The target is a DUF4426 domain-containing protein from Gammaproteobacteria.

Target sequence: MRKSLFILLALLSFVSASQAEDTEVLNIDRSVTNTIILSFPNDNNVKPKAGDFEIVNYVLMSNDIGERWGVITLTNLSSGNRELDQDHLMALFADGSRNKPLEYKLNFKGKETQSITVSFGVFKFPILSIYTSN

Starting minibinder sequence: GLVIKKYKATVEVYVDENGDVEYDIEFDKNQTISKKNEKKVRAIIEDFLSSLKGYKGENPEYEFEVEVPVEAEQ

This is the structural model for those sequences.
């Protein structure tokens, strides 16, 4: 009686662990180059730290546990070296909140274009857009 | 050439009983839009919405306003 219950419980635990790993796999949600203009009531246009970076495009990714990620292609528009960090980026979420990605730093040579992968953390609302400031 | 016009709509997003994300698009009543241009704008909005993902456990309902610039007939 109890041996059969332990075997069943062990099998359920194994399946649960496998499902958790599958739910952490990132899936491509959207590749973005669109020009849709978004607005929210009481929009407090929050700007990231001013810099010389331009977003060329980005790909949004997420998983079943609500991790929100972006693969962002940026160009350093200046002729000198610039360090991109998490404060240069902002995401607008579907609830109207605006959040920067988790800690990130990368050097861009003058006029260099690079793609970066950043996490915005876990949110129940999807990202609508990612933006910079000059 | 063609004229660029911006059309306004409100988008509502919700989760149905099967866990699928559904939406409703309501165009601003104070604008004039042809059926042809409405179809263009709707397609652009639907393409944008096709990638909005909830997460397992709770799929919140939300809404937001959009302006969609299109090359439009007069």
């Amino acid at each position: 009686m109890r041996k059969s219950l332990f075997i069943l419980l062990a099998l359920l635990s194994f399946v649960s662990a496998s499902q958790a790993e599958d739910t952490e796999v990132l899936n491509i949600d959207r590749s973005v180059t669109n020009t849709i203009i978004l607005s929210f009531p009481n929009d407090n246009n929050v700007k990231p730290k001013a810099g010389d970076f331009e977003i060329v495009n980005y790909v949004l990714m997420s998983n079943d546990i609500g991790e929100r990620w972006g693969v962002i292609t940026l160009t350093n528009l200046s002729s000198g070296n610039r360090e991109l960090d998490q404060d240069h980026l902002m995401a607008l979420f579907a609830d109207g909140s605006r959040n920067k990605p988790l800690e990130y730093k990368l050097n861009f040579k003058g006029k260099e274009t690079q793609s970066i992968t950043v996490s915005f953390g876990v949110f129940k609302f999807p990202i609508l857009s990612i933006y910079t400031s000059n | 050439g063609l004229v660029i016009k911006k059309y306004k709509a409100t988008v509502e997003v919700y989760v149905d009983e099967n866990g699928d994300v559904e939406y409703d698009i309501e165009f601003d009543k104070n604008q004039t839009i042809s059926k042809k241009n409405e179809k263009k704008v709707r397609a652009i909005i639907e393409d944008f919405l096709s990638s909005l993902k909830g997460y397992k456990g709770e799929n919140p309902e939300y809404e937001f306003e959009v302006e969609v610039p299109v090359e439009a007939e007069q």

Every structure and binding outcome here was predicted from a computer model of the interface rather than measured.

The first variant combined F48E and F64L. The binder's Phe48, on its helix, and Phe64, on its third strand, both lay against target Leu38 and Leu128. Seemingly, predicted affinity fell far below that of the starting design. No reliable bound arrangement emerged, though putting a charge on a greasy patch while removing two aromatic rings was plausibly costly.

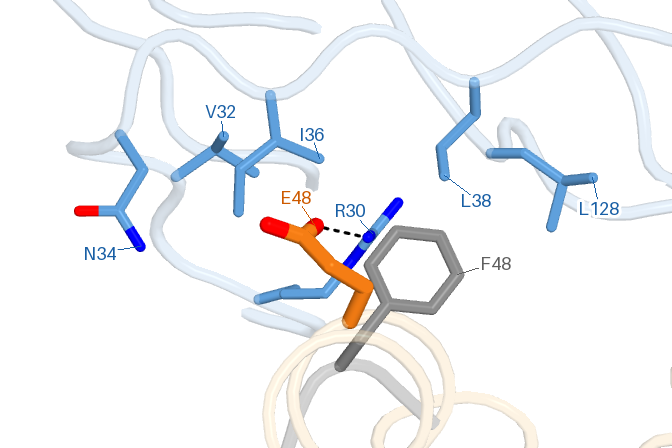
F48E is shown near target Arg30, Ile36, Leu38 and Leu128, with the old side chain gray, the new one orange and target residues blue. Each close-up shows one of several predicted models, with close polar atoms joined by dashes; the text counts only contacts that most of the models share.

V66I and E67R came next. Binder Val66 touched target Ile36 and Leu38, while binder Glu67 shared a backbone hydrogen bond with target Ile37. These edits were expected to lower affinity relative to the start. The variant could not be placed with confidence, so its contacts offered no explanation.

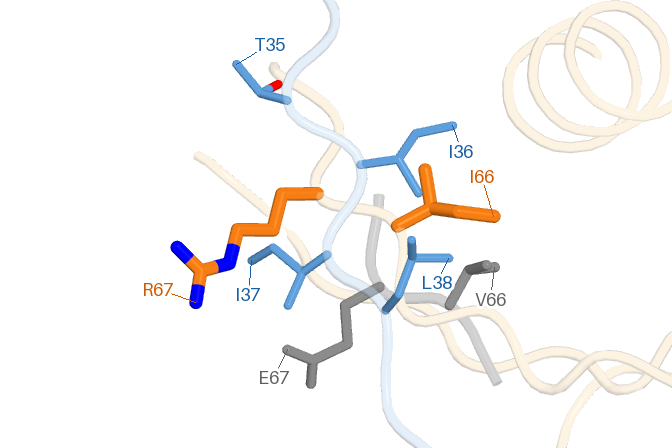
V66I and E67R are overlaid on the earlier pose beside target Thr35, Ile36, Ile37 and Leu38.

Another variant paired K56R with E67P. Binder Lys56 made a salt bridge and a backbone hydrogen bond with target Asp64, and binder Glu67 paired with target Ile37. Basically, the edits pushed predicted binding sharply downward, and the starting design stood. The bound position was uncertain. Proline lacks the amide hydrogen used in strand pairing, which made it a reasonable suspect.

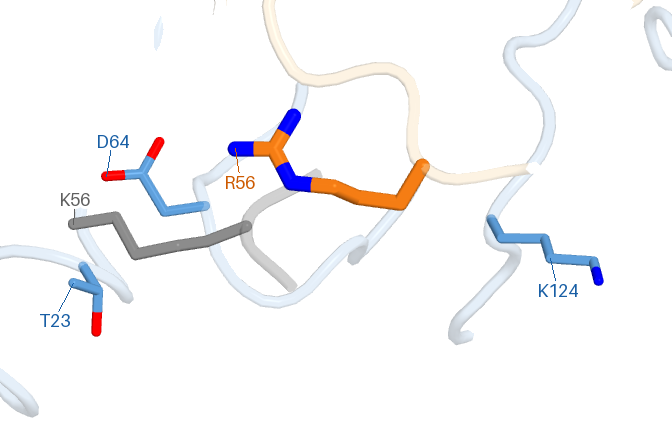
K56R is overlaid on the earlier pose near target Thr23, Asp64 and Lys124.

K53R and P69E followed. In the binder's loop, Lys53 rested on target Asp29 and made a backbone hydrogen bond to target Arg68; in its third strand, Pro69 only grazed target Thr35. Here the modelled effect was a large rise in affinity, and both edits were kept. Binder Arg53 additionally reached target Ser62, and binder Glu69 formed a backbone hydrogen bond with target Ile37. Removing proline may have extended the strand pairing, while arginine may have suited its polar surroundings.

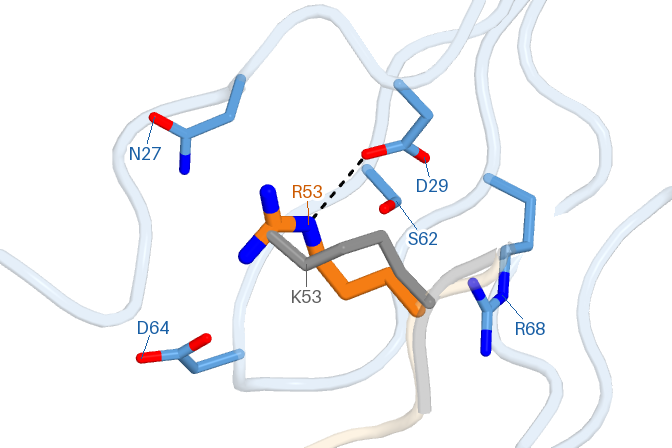
K53R is shown with target Asn27, Asp29, Ser62, Asp64 and Arg68.

On that background came Y55K and E63S. Binder Tyr55 lay against target Ile65, Gly66 and Lys124, whereas binder Glu63 hardly reached target Ala94. As for this pair, the binder ended up binding better in the prediction, and it became the best design so far. Both new residues kept the same neighbours, and binder Glu58 now also leaned on target Lys124. These small differences did not clearly explain the gain.

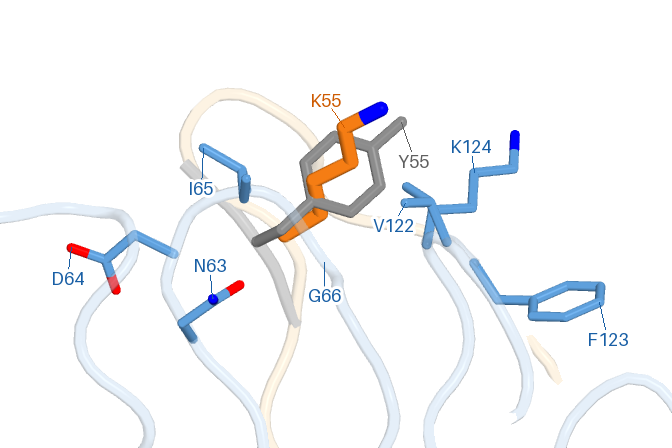
Y55K is shown beside target Asp64, Ile65, Gly66 and Lys124.

The next variant carried R53N and F64Y. Binder Arg53 contacted target Asp29 and Arg68, and binder Phe64 sat on target Phe40 and Leu128. Its computed affinity appeared far lower than that of the best design so far. The binder shifted, its Asn53 found no lasting partner, and its Tyr64 touched target Ala94 as well as the old neighbours. Asparagine was probably too short to replace arginine, and the tyrosine hydroxyl may have been unwelcome in a nonpolar site.

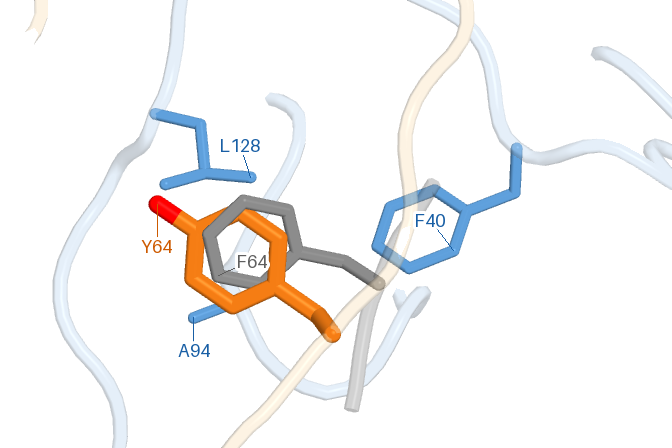
F64Y is shown with target Phe40, Ala94 and Leu128.

D47G and F64H were then tried together. Asp47, on the binder's helix, had no consistent target contact, while binder Phe64 met target Phe40 and Leu128. The edits were expected to lower affinity greatly. The binder moved, its Gly47 stayed out of contact, and its His64 merely brushed target Ala94 and Asp95. A polar ring likely made a poor hydrophobic anchor, and glycine may have loosened the helix.

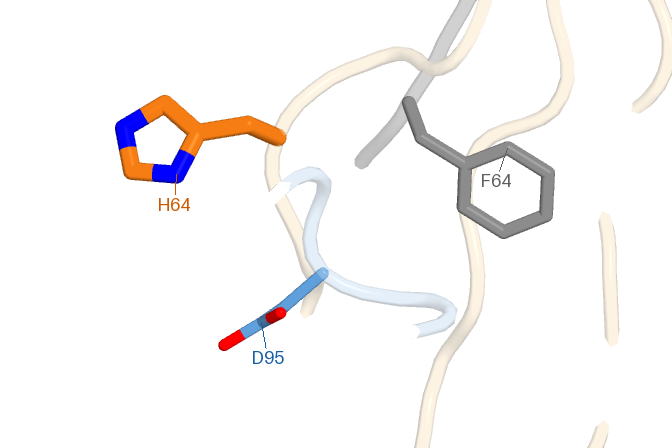
F64H is shown near target Asp95, with the old binder overlaid on the new pose.

Y62L and V68Y both altered the binder's third strand. There, Tyr62 nestled against target Ala94, Phe125 and Pro126, and Val68 skimmed target Ile37 and Leu38. In essence, the pair drove modelled binding steeply downward. With no dependable pose the cause stayed open, though a lost aromatic surface at 62 or crowding at 68 was conceivable.

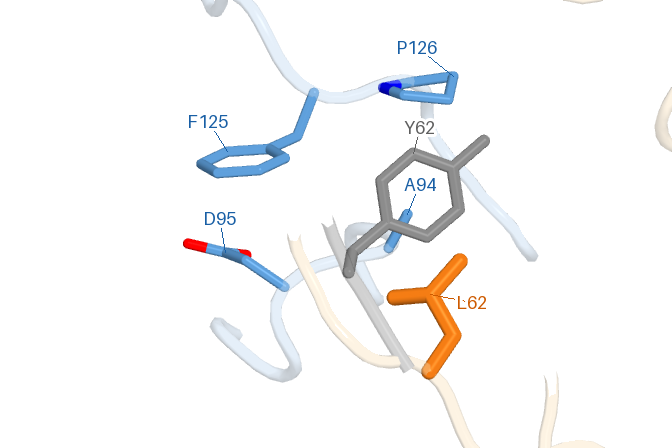
Y62L is overlaid on the earlier pose near target Ala94, Asp95, Phe125 and Pro126.

Another variant joined K55Y to F64I. Binder Lys55 touched target Ile65, Gly66 and Lys124, and binder Phe64 covered target Phe40 and Leu128. What this did to the binder was lower its predicted affinity. Its Tyr55 added a contact with target Phe123, while its Ile64 touched target Ala94 and Leu128 but lost Phe40. Isoleucine perhaps could not span the site as the ring had.

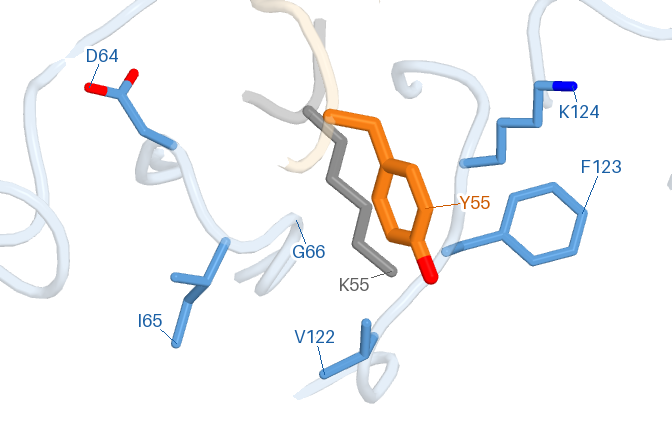
K55Y is shown with target Ile65, Gly66, Phe123 and Lys124.

L52V and K55R both fell in the binder's loop, where Leu52 rested on target Pro126 and Leu128, and Lys55 on target Ile65, Gly66 and Lys124. With these edits, the binder ended up binding much worse in the model. Its Val52 no longer reached target Leu128, although its Arg55 gained a hydrogen bond to the backbone of target Ile65. Poorer hydrophobic packing may have outweighed the added bond.

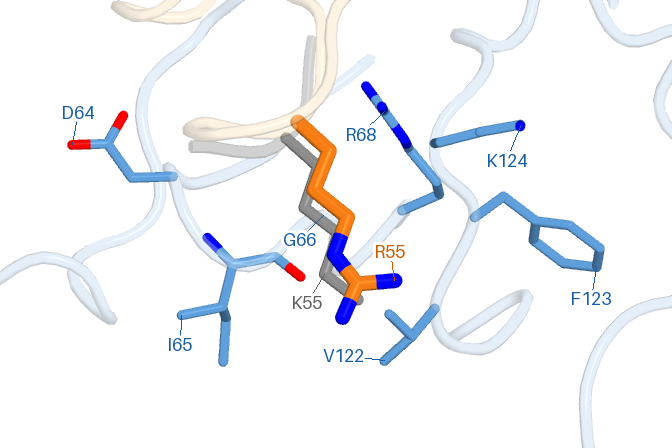
K55R is shown with target Ile65, Gly66, Arg68 and Lys124.

Next came G54N and P60L. Binder Gly54 lightly touched target Asn63, Arg68 and Lys124, and binder Pro60 lay on target Lys124 and Phe125. Seemingly, predicted affinity was higher than that of the best design so far, and both edits were carried forward. Binder Asn54 made only glancing contacts, and binder Leu60 kept just target Lys124. Nearby, binder Arg53 gained a contact with target Asn27 and a hydrogen bond to target Ser62, so the benefit may have come indirectly, through a resettled loop.

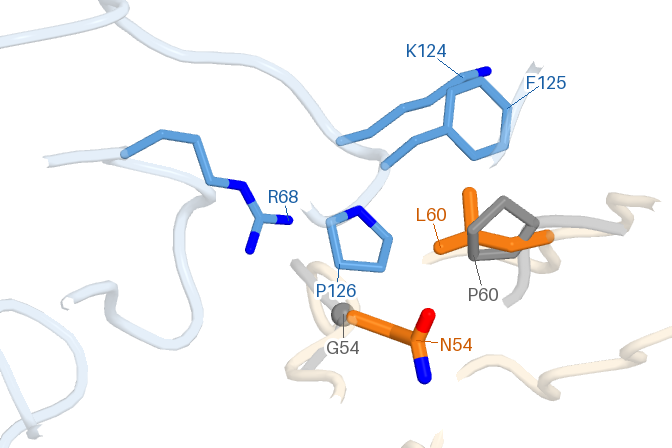
G54N and P60L are shown with target Arg68, Lys124, Phe125 and Pro126.

K55Y was then paired with Y62F. Binder Lys55 now touched target Ile65 and shared a backbone hydrogen bond with target Lys124, while binder Tyr62 met target Ala94, Phe125 and Pro126. The edits were expected to reduce affinity by a wide margin. Binder Phe62 kept the same partners, but binder Tyr55 spread onto target Asp64 and Gly66 without that backbone bond, and binder Arg53 lost target Ser62 and Asn63. The ring at 55 may have disturbed the loop, though the missing hydroxyl at 62 could also have mattered.

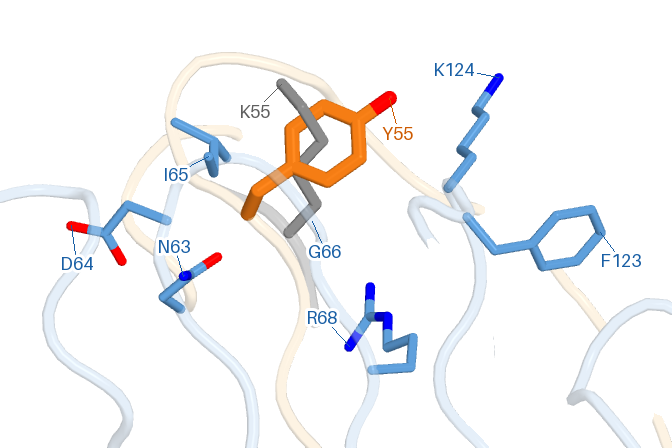
K55Y is shown near target Asp64, Ile65, Gly66 and Lys124, with the old binder overlaid on the new pose.

R53K and F64M followed. Binder Arg53 formed salt bridges with target Asp29 and Asp64 and a hydrogen bond to target Ser62; binder Phe64 still lay on target Phe40 and Leu128. Basically, the edits pushed computed binding downward. Binder Lys53 kept target Asp29 and Arg68 as partners but lacked those side-chain bonds, and binder Met64 retained only target Leu128. Lysine probably could not engage several groups at once as arginine's broad guanidinium had, and methionine offered no flat ring.

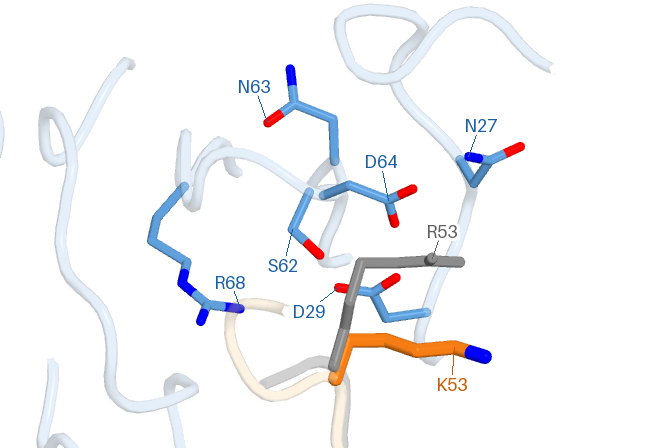
R53K is shown with target Asn27, Asp29, Ser62, Asn63, Asp64 and Arg68.

Another variant combined L60F and Y62F. Binder Leu60 touched target Lys124, and binder Tyr62 lay against target Ala94, Phe125 and Pro126. Here the predicted effect was lower affinity. Binder Phe60 added target Phe125 and binder Phe62 kept its neighbours, while binder Arg53 lost its hydrogen bond to target Ser62. That bond vanished in both variants containing Y62F, hinting at an indirect role for the hydroxyl, though neither isolated the edit.

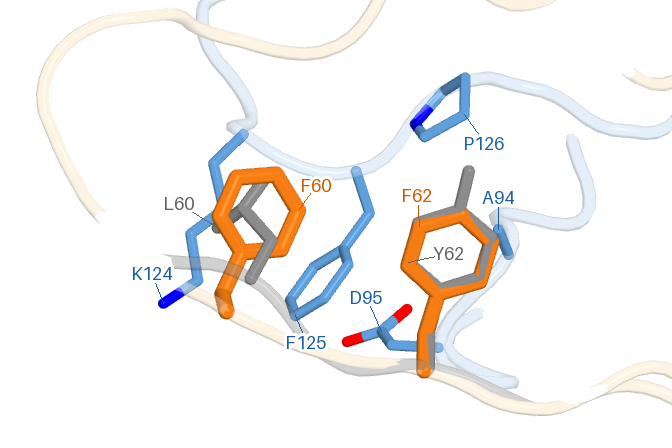
L60F and Y62F are shown with target Ala94, Lys124, Phe125 and Pro126.

I44E and F48S changed the binder's helix, where Ile44 contacted target Ile37 and Leu38, and Phe48 contacted target Arg30, Leu38, Phe40 and Leu128. As for these edits, the binder ended up with far weaker predicted binding. Its Glu44 kept only target Ile37, its Ser48 kept only target Leu38, and its Leu52 let go of target Leu128. The polar replacements likely left the hydrophobic patch poorly covered.

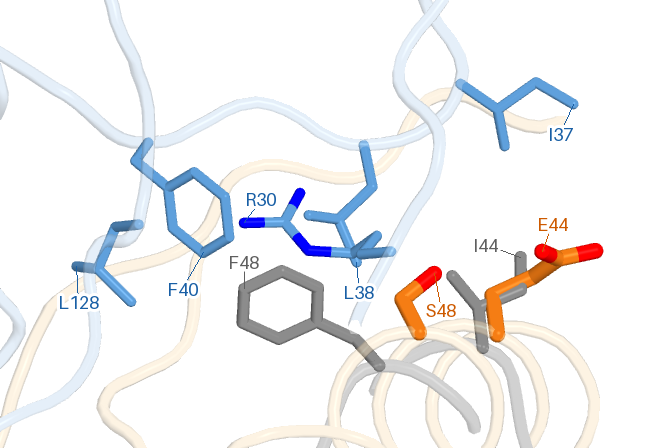
I44E and F48S are shown with target Arg30, Ile37, Leu38, Phe40 and Leu128.

I44W and L60P were also tried together. Binder Ile44 sat on target Ile37 and Leu38, and binder Leu60 on target Lys124. The variant's modelled affinity appeared far lower than that of the best design so far. Binder Trp44 touched only target Ile37, binder Pro60 contacted target Phe125 in place of Lys124, and binder Glu58 lost its salt bridge to that lysine. Tryptophan may have fitted poorly, and proline may have constrained the adjoining loop.

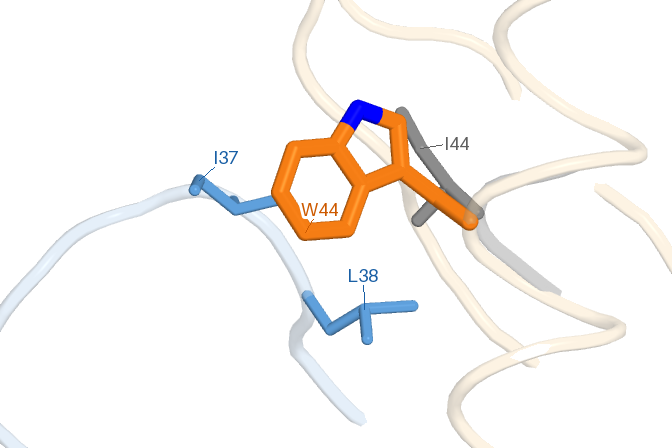
I44W is shown with target Ile37 and Leu38.

The best design overall carried K53R, G54N, Y55K, P60L, E63S and P69E. It was predicted to bind far better than the start, with a confidently modelled interface.

Final sequence: GLVIKKYKATVEVYVDENGDVEYDIEFDKNQTISKKNEKKVRAIIEDFLSSLRNKKGENLEYSFEVEVEVEAEQ

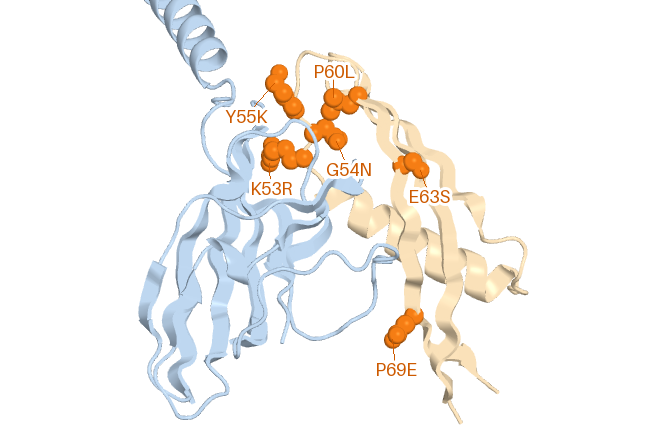
The final complex is shown with the target pale blue, the binder pale orange and the side chains that differ from the start as orange spheres.

Since edits always came in pairs, the preferences at single positions remained inferences. The predictions favored a hydrophobic binder face over target Ile37, Leu38, Phe40, Pro126 and Leu128, built from isoleucine at 44, leucine at 52 and phenylalanines at 48 and 64. Beside it, they favored tyrosine at binder position 62 against target Ala94, Phe125 and Pro126, and leucine at 60 against target Lys124.

In the binder's loop, they favored arginine at 53 bridging target Asp29, Ser62 and Asp64, and lysine at 55, with salt bridges retained from binder Lys56 to target Asp64 and from binder Glu58 to target Lys124. Along the strand, they favored backbones at binder positions 67 and 69 free to pair with target Ser39 and Ile37. They disfavored proline in that pairing stretch, polar or smaller residues at the hydrophobic anchors, and bulky rings at binder positions 44, 55 and 60.